# Tuning a nanobody against a death-on-curing family toxin

The starting design is a 124-residue nanobody modelled against a death-on-curing family toxin from a Fusobacteriales type II toxin-antitoxin system.

Target sequence: MNKLNYENIVEIHSKVIENYGGLDGVRDDNALRSSAEQIYQSFGEEELYPSIEEKIARLGYSIITNHPCLDGNKRTGFTTMLVMLDINNIEVDIVKVQQSAEFIENVAAGKISYEEVIKWIKDIII

Starting binder: EVQLVESGGGVVQPGGSLRLSCAASGFTLGSYDMYWYRQAAGIERELIAAIYSRGRTTYVDSVKGRFTISRDNSENTMYLQMNSLRAEDTGLYYCARPYPTLLSRLLPGLVPSWGQGTLVTVSS

Structure prediction before any mutation:
């Protein structure tokens, strides 16, 4: 699969801030690097996050809930998930995506689990 | 220079039909995802329909089954066929091409520019 690294996510964050405002910058570099790397980890032959949906959900969920950036963590996590789908040639229903603001707010508020983020990813794929 | 010109709006009774057109110039319409938005008075613009470059289409629930987005690549024109019109469908209708960059295609409300729109009025 095509992958995003730490530097790619920082670029996404900077673009989010440029378009929506807020403070540009990463507050916790180690947390963001760990989030970006953990989704590709394996123990032996067993991937920790075997499916692309699981990888994407873990990364987005971690950014949204762990707040590694100064500002724009919700938008950065949301956008990062969509970018990962796009770089892997997975077409998404942009109408459903644009209706997801409340869903993302609820993830940030602790009302939506990681498993529910996986389900949302599967639901927006066309 | 990229231009989008909406047309086909008018006054119709509830249950009526209209076909909106979006004429594109300065780019090949069929190579891009293309969107229809609407804006009722006092409400933010709402994305209501999309046609993807690969030909798939998606709609908000409130218009699904009543509206059909399509395109004619030989005319470089996108259409919105609106059937079974309701009073709540009244508003200005805009077509849009998202920015071609990866990030811009995925960020809601980030479009290069808005046209003048075409007014649809559904009244008895």
């Amino acid at each position: 699969m095509n992958k995003l690294n730490y530097e790619n996510i920082v670029e996404i964050h900077s673009k989010v801030i440029e378009n929506y405002g807020g403070l540009d910058g990463v507050r916790d570099d180690n947390a963001l690097r760990s989030s970006a790397e953990q989704i590709y980890q394996s123990f032996g032959e067993e991937e920790l996050y075997p499916s692309i949906e699981e990888k994407i959900a873990r990364l987005g969920y971690s950014i949204i809930t762990n707040h590694p950036c100064l500002d724009g963590n919700k938008r950065t996590g949301f956008t990062t998930m969509l970018v990962m789908l796009d770089i892997n040639n997975i077409e998404v229903d942009i109408v459903k995506v644009q209706q997801s603001a409340e869903f993302i707010e609820n993830v940030a508020a602790g009302k939506i689990s990681y498993e529910e983020v996986i389900k949302w990813i599967k639901d927006i794929i066309i | 220079e990229v231009q989008l010109v909406e047309s086909g709006g008018g006054v119709v009774q509830p249950g009526g039909s209209l076909r909106l057109s979006c004429a594109a110039s300065g780019f090949t319409l069929g190579s891009y995802d293309m969107y229809w938005y609407r804006q009722a008075a006092g409400i933010e613009r709402e994305l209501i329909a999309a046609i993807y470059s690969r030909g798939r289409t998606t709609y908000v629930d409130s218009v699904k089954g009543r509206f059909t987005i399509s395109r004619d690549n030989s005319e470089n024109t996108m259409y919105l066929q609106m059937n079974s019109l309701r009073a709540e469908d009244t508003g200005l209708y805009y077509c849009a091409r998202p920015y071609p960059t990866l990030l811009s295609r995925l960020l809601p409300g980030l479009v290069p520019s808005w046209g003048q729109g075409t007014l649809v009025t559904v009244s008895s």

Numbering is sequential along each chain, with no antibody scheme applied. The binder's CDR3 lays leucines across the target's helices, with L106 on target L82, V83 and D86, and L107 on target Y20 and T79. In CDR2, Y52 hydrogen-bonds to the backbone of target I94, R56 to that of target I126, and T58 to target D93. The binder's Y35, L47 and V60 cover the patch around target I94 and V95.

All structures and binding outcomes here are computed rather than measured.

## Round 1: R54→Y

The R54→Y variant shows far poorer predicted binding. Binder R54 only grazes target E91, yet with tyrosine the complex cannot be placed reliably. Losing a flexible, positive side chain near an acidic one may be the cause. The start remains the running best.

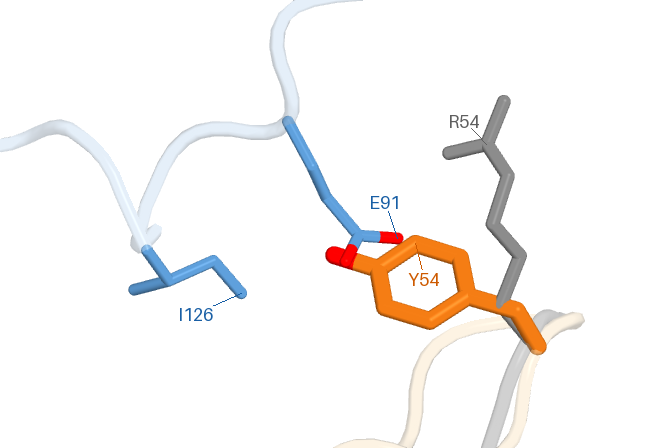
R54→Y laid onto the earlier pose near target E91 and I126, with the old side chain gray, the new one orange and target residues blue. In every panel, a dashed line is a polar contact in that particular model; the discussion ignores those that don't recur across predictions.

## Round 2: S53→R/S104→P/P108→A

If S53→R/S104→P/P108→A is tested, it is predicted to come out ahead of the running best. Binder R53 brushes target E91, where serine made no lasting contact, and position 104 stays off the target. A108 gives up proline's backbone hydrogen bond to target Y20 and its packing on target Q98.

Binder L106 gains target T79, while L103 and L110 leave target K15 and N19. Added charge or a reshaped CDR3 could help, but no single mutation can be credited. All three carry forward.

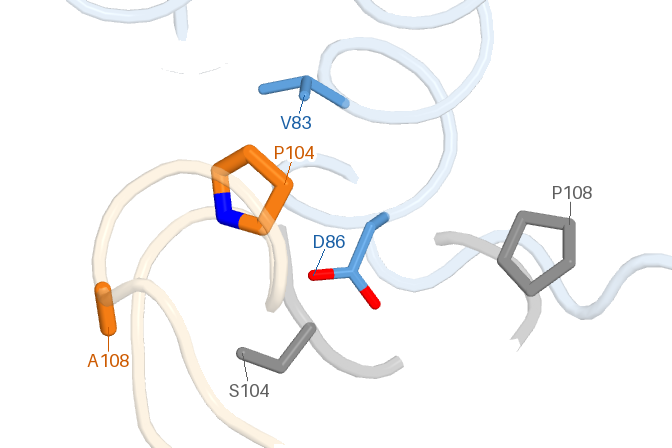
P108→A and S104→P with target V83 and D86, the old binder laid onto the new pose.

## Round 3: P112→D

Provided P112→D is present, the binder's hold is expected to tighten greatly. Neither residue makes lasting contact with the target, but binder L110 now rests on target I94 and Q98. Removing proline's backbone constraint may let CDR3 seat that leucine. D112 joins the running best.

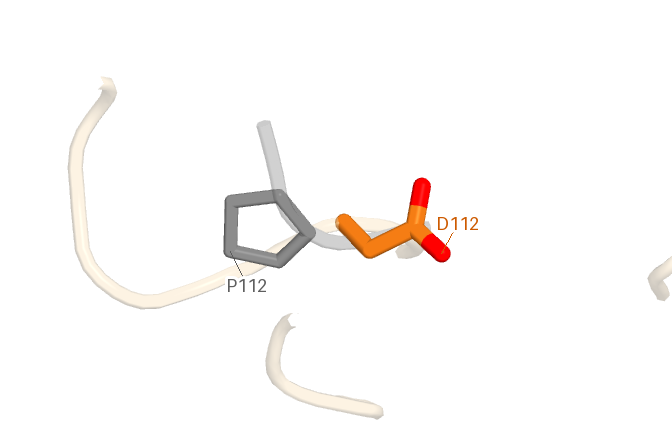
P112→D, with no target residue close enough to draw.

## Round 4: R54→N

In the R54→N variant, the modelled bond with the target is weaker than in the running best. Binder R54 by now hydrogen-bonds to the backbone of target N89 and lies against target E91. Asparagine, probably too short, only skims that glutamate. Binder Y52 gains contact with it, but R54 stays.

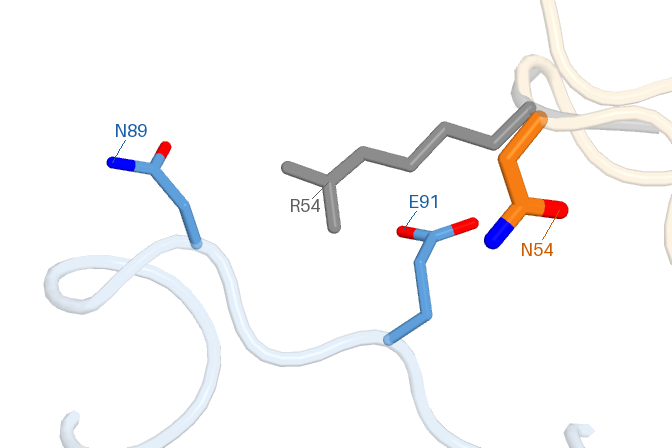
R54→N beside target N89 and E91.

## Round 5: R53→N/R56→H/Y59→D

The predicted binding verdict for R53→N/R56→H/Y59→D: worsened. Binder position 53 loses its light touch on target E91, while H56 still meets target I126 and position 59 still grazes target V95. Binder L102 also loses its backbone hydrogen bond to target D86, and L103 leaves target V83. Reduced positive charge near an acidic surface may contribute, though the mutations cannot be separated. None is kept.

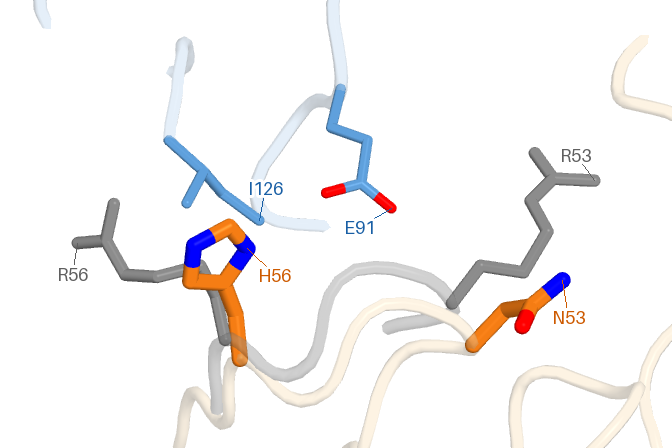
R56→H and R53→N with target E91 and I126.

## Round 6: Y35→W/L107→E

The Y35→W/L107→E variant shows much poorer computed binding. Binder W35 covers target I94 as tyrosine did. E107 trades leucine's contacts with target K15, V16 and N19 for packing on target Y20 and a salt bridge to target R75. The pose shifts, and binder R54 and L102 lose their hydrogen bonds. The new charge pair apparently cannot repay those losses, and both mutations are dropped.

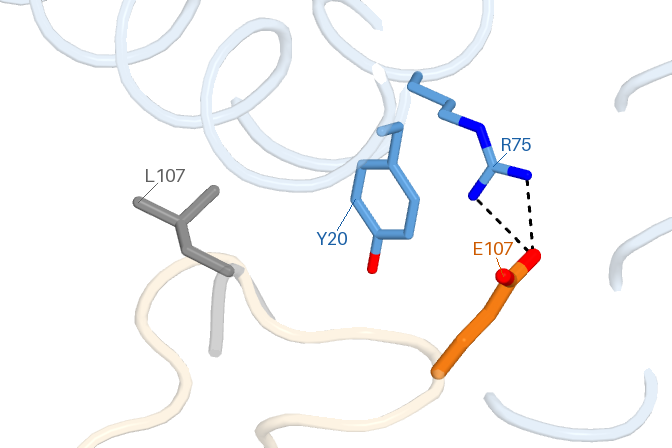
L107→E with target Y20 and R75, the old binder laid onto the new pose.

## Round 7: T58→K

If T58→K is tested, it is expected to fall behind the running best. Lysine replaces threonine's hydrogen bond to target D93 with a salt bridge and reaches target I126. The binder shifts, gaining hydrogen bonds through L47 and Y52 but pulling R54 off target N89 and E91. Compact threonine seems to fit better and is retained.

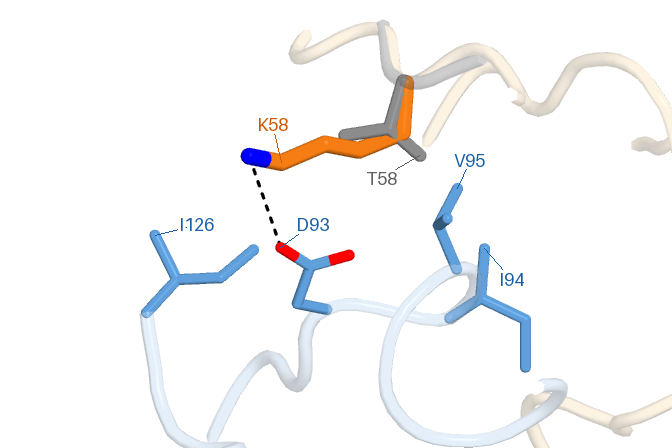
T58→K with target D93, I94, V95 and I126, the old binder laid onto the new pose.

## Round 8: Y52→V

With Y52→V present, the binder's hold is predicted to loosen sharply. Binder Y52 hydrogen-bonds to the backbone of target I94 and leans on target I126. Valine has neither the hydroxyl nor the reach, which may explain why no dependable pose emerges. Tyrosine stays.

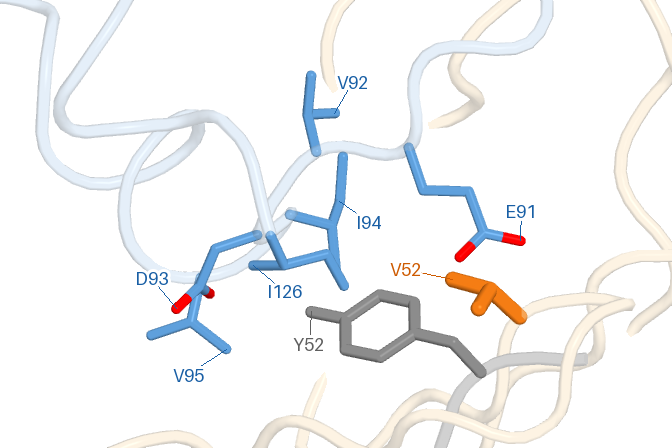
Y52→V with target E91 through V95 and I126.

## Round 9: R54→H

In the R54→H variant, computed binding is weaker than in the running best. Histidine keeps contact with target E91 but misses the backbone of target N89. As with asparagine, this suggests that arginine's length and charge matter, and R54 remains.

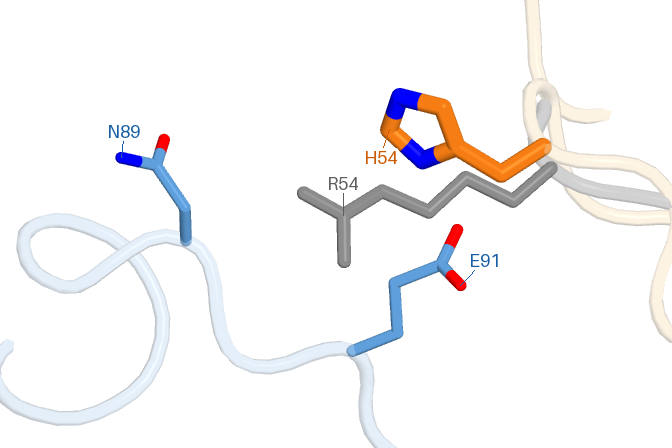
R54→H beside target N89 and E91.

## Round 10: L107→S

The predicted binding verdict for L107→S: greatly worsened. Leucine lies across target K15, V16 and N19, whereas serine only brushes the last of these. Binder L106 loses its backbone hydrogen bond to target Y20, and binder L102 replaces L103 on target V83. This helical surface appears to need nonpolar bulk, so leucine is kept.

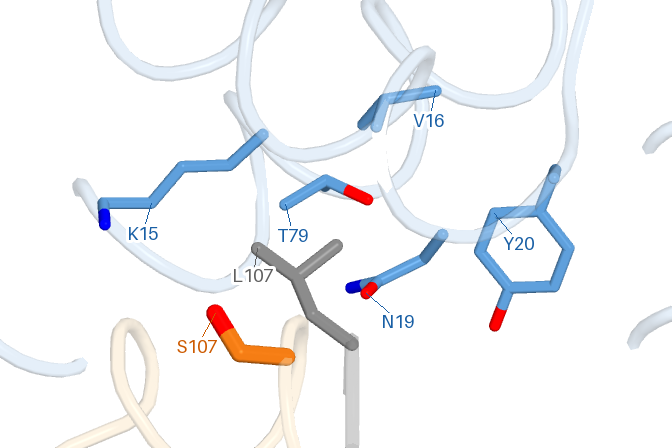
L107→S with target K15, V16, N19, Y20 and T79.

## Round 11: R53→K/L110→F

The R53→K/L110→F variant shows poorer predicted binding. Binder K53 grazes target E91 as arginine did, and F110 meets target I94 and Q98 as leucine did. The contacts do not explain the decline, and neither mutation carries forward.

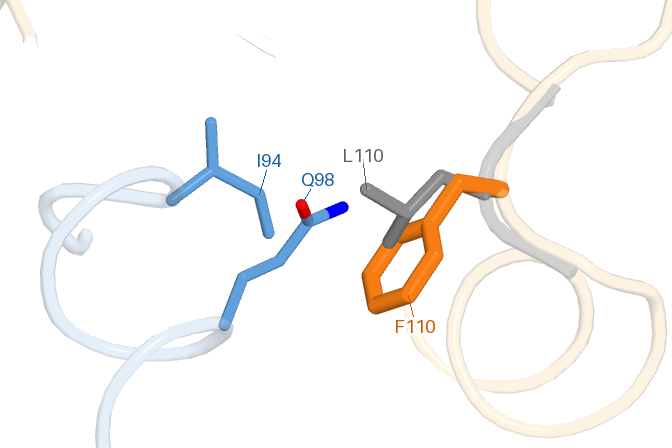
L110→F against target I94 and Q98.

## Round 12: D33→L/R54→Y/L102→N

If D33→L/R54→Y/L102→N is tested, it is predicted to trail the running best by far. The set removes binder D33's like-charge pairing with target E91, but also replaces R54, which bonds to target N89, and L102, which sits on target L82 and D86. No trustworthy pose results. R54→Y was damaging alone in round 1, though the others may contribute here. All are discarded.

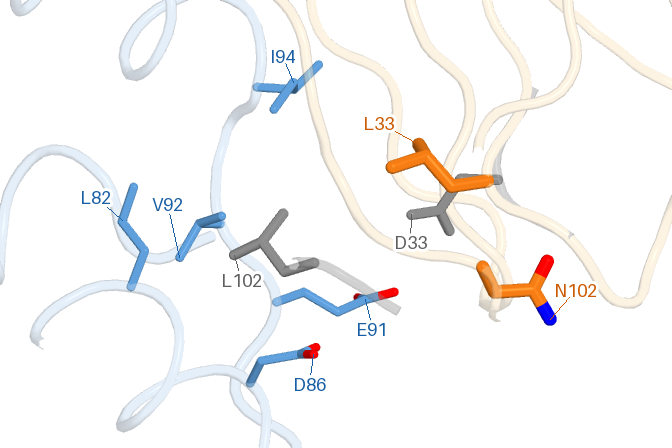
L102→N and D33→L laid onto the earlier pose, with target L82, D86, E91, V92 and I94.

## Round 13: Y52→M

Provided Y52→M is present, the modelled hold loosens greatly. Methionine preserves packing on target I126 but loses the hydrogen bond to the backbone of target I94. Nonpolar contact alone seems insufficient, and Y52 stays.

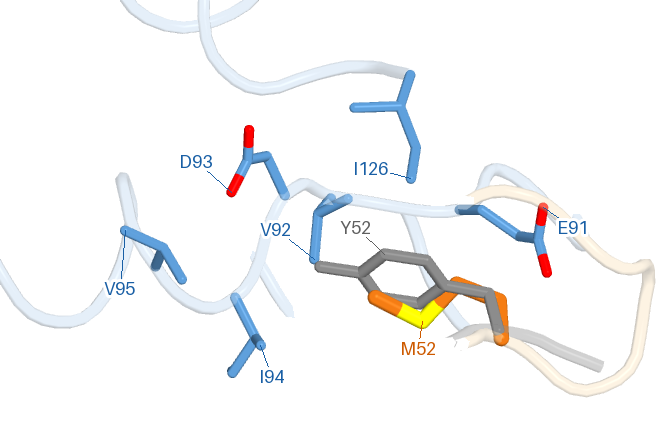
Y52→M with target E91 through V95 and I126.

## Round 14: D33→R

In the D33→R variant, the predicted bond with the target is far weaker than in the running best. Binder D33 sits near the equally negative target E91, so charge reversal looks attractive. Yet R33 hardly reaches that glutamate, which forms a salt bridge with binder R53 instead. Binder R54 loses target N89 and E91, and L106 loses its bond to target Y20. Another arginine may crowd its neighbours out of position. D33 is retained.

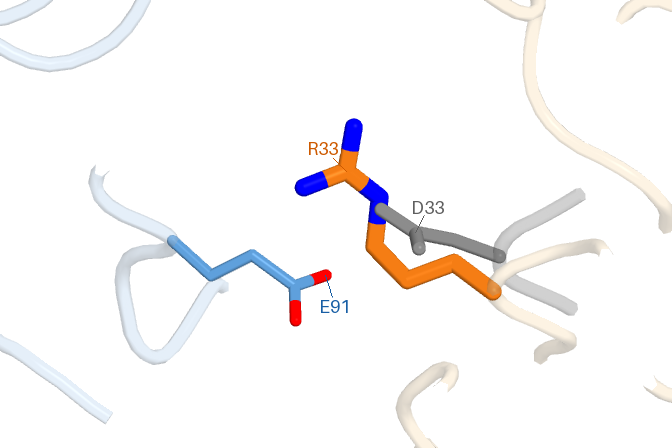
D33→R near target E91.

## Round 15: P104→E/A108→L

The predicted binding verdict for P104→E/A108→L: improved. Binder position 104 remains off the target, and position 108 skims target N19 both before and after. The gain in contacts lies elsewhere, in a backbone hydrogen bond from binder R54 to target E91. The effect may be indirect, and neither mutation is tested alone. Both enter the running best.

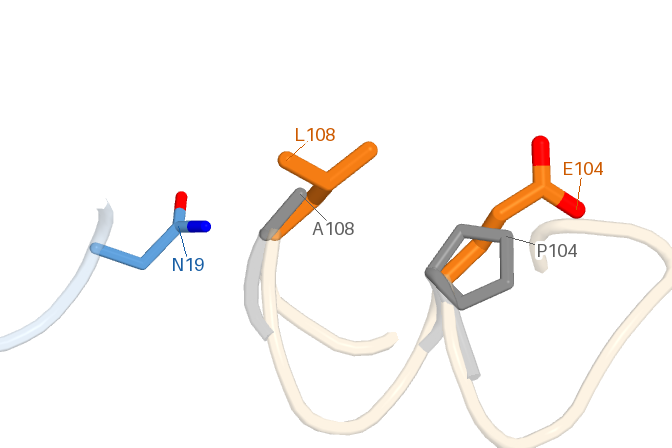
A108→L and P104→E with target N19.

## Round 16: Y52→R

The Y52→R variant shows far poorer predicted binding and cannot be docked with confidence. Arginine can donate hydrogen bonds, but probably cannot mimic the rigid ring and hydroxyl with which tyrosine spans target I126 and the backbone of target I94. Y52 is kept.

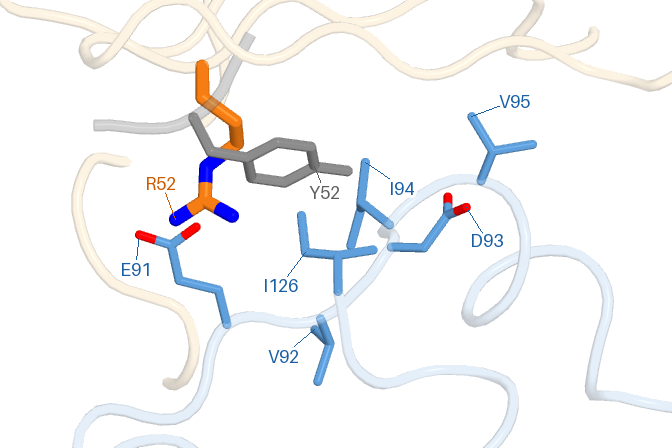
Y52→R with target E91 through V95 and I126.

## What this target wants from a binder

The overall best is the round 15 design, carrying S53→R/S104→E/P108→L/P112→D. It has a confidently modelled interface and is predicted to bind far better than the start.

Final binder: EVQLVESGGGVVQPGGSLRLSCAASGFTLGSYDMYWYRQAAGIERELIAAIYRRGRTTYVDSVKGRFTISRDNSENTMYLQMNSLRAEDTGLYYCARPYPTLLERLLLGLVDSWGQGTLVTVSS

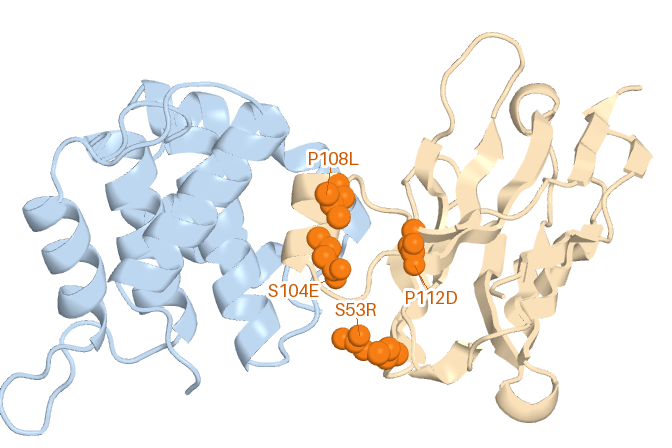
The final complex, with the target pale blue, the binder pale orange and side chains that differ from the start as orange spheres.

Along the target's N89 to I94 stretch, the predictions favor precise hydrogen bonding from CDR2: tyrosine at binder position 52, arginine at 54 and compact threonine at 58. On the helices they favor CDR3 leucines, with L102 on target L82 and D86, L103 on target V83, L106 on target T79 and L82, L107 on target K15 and V16, and L110 on target I94 and Q98. They also prefer aspartate to proline at binder position 112, which seems to help from outside the interface.

The predictions argue against replacing binder Y52 or R54, making L107 small and polar, or accepting a new salt bridge that displaces established contacts.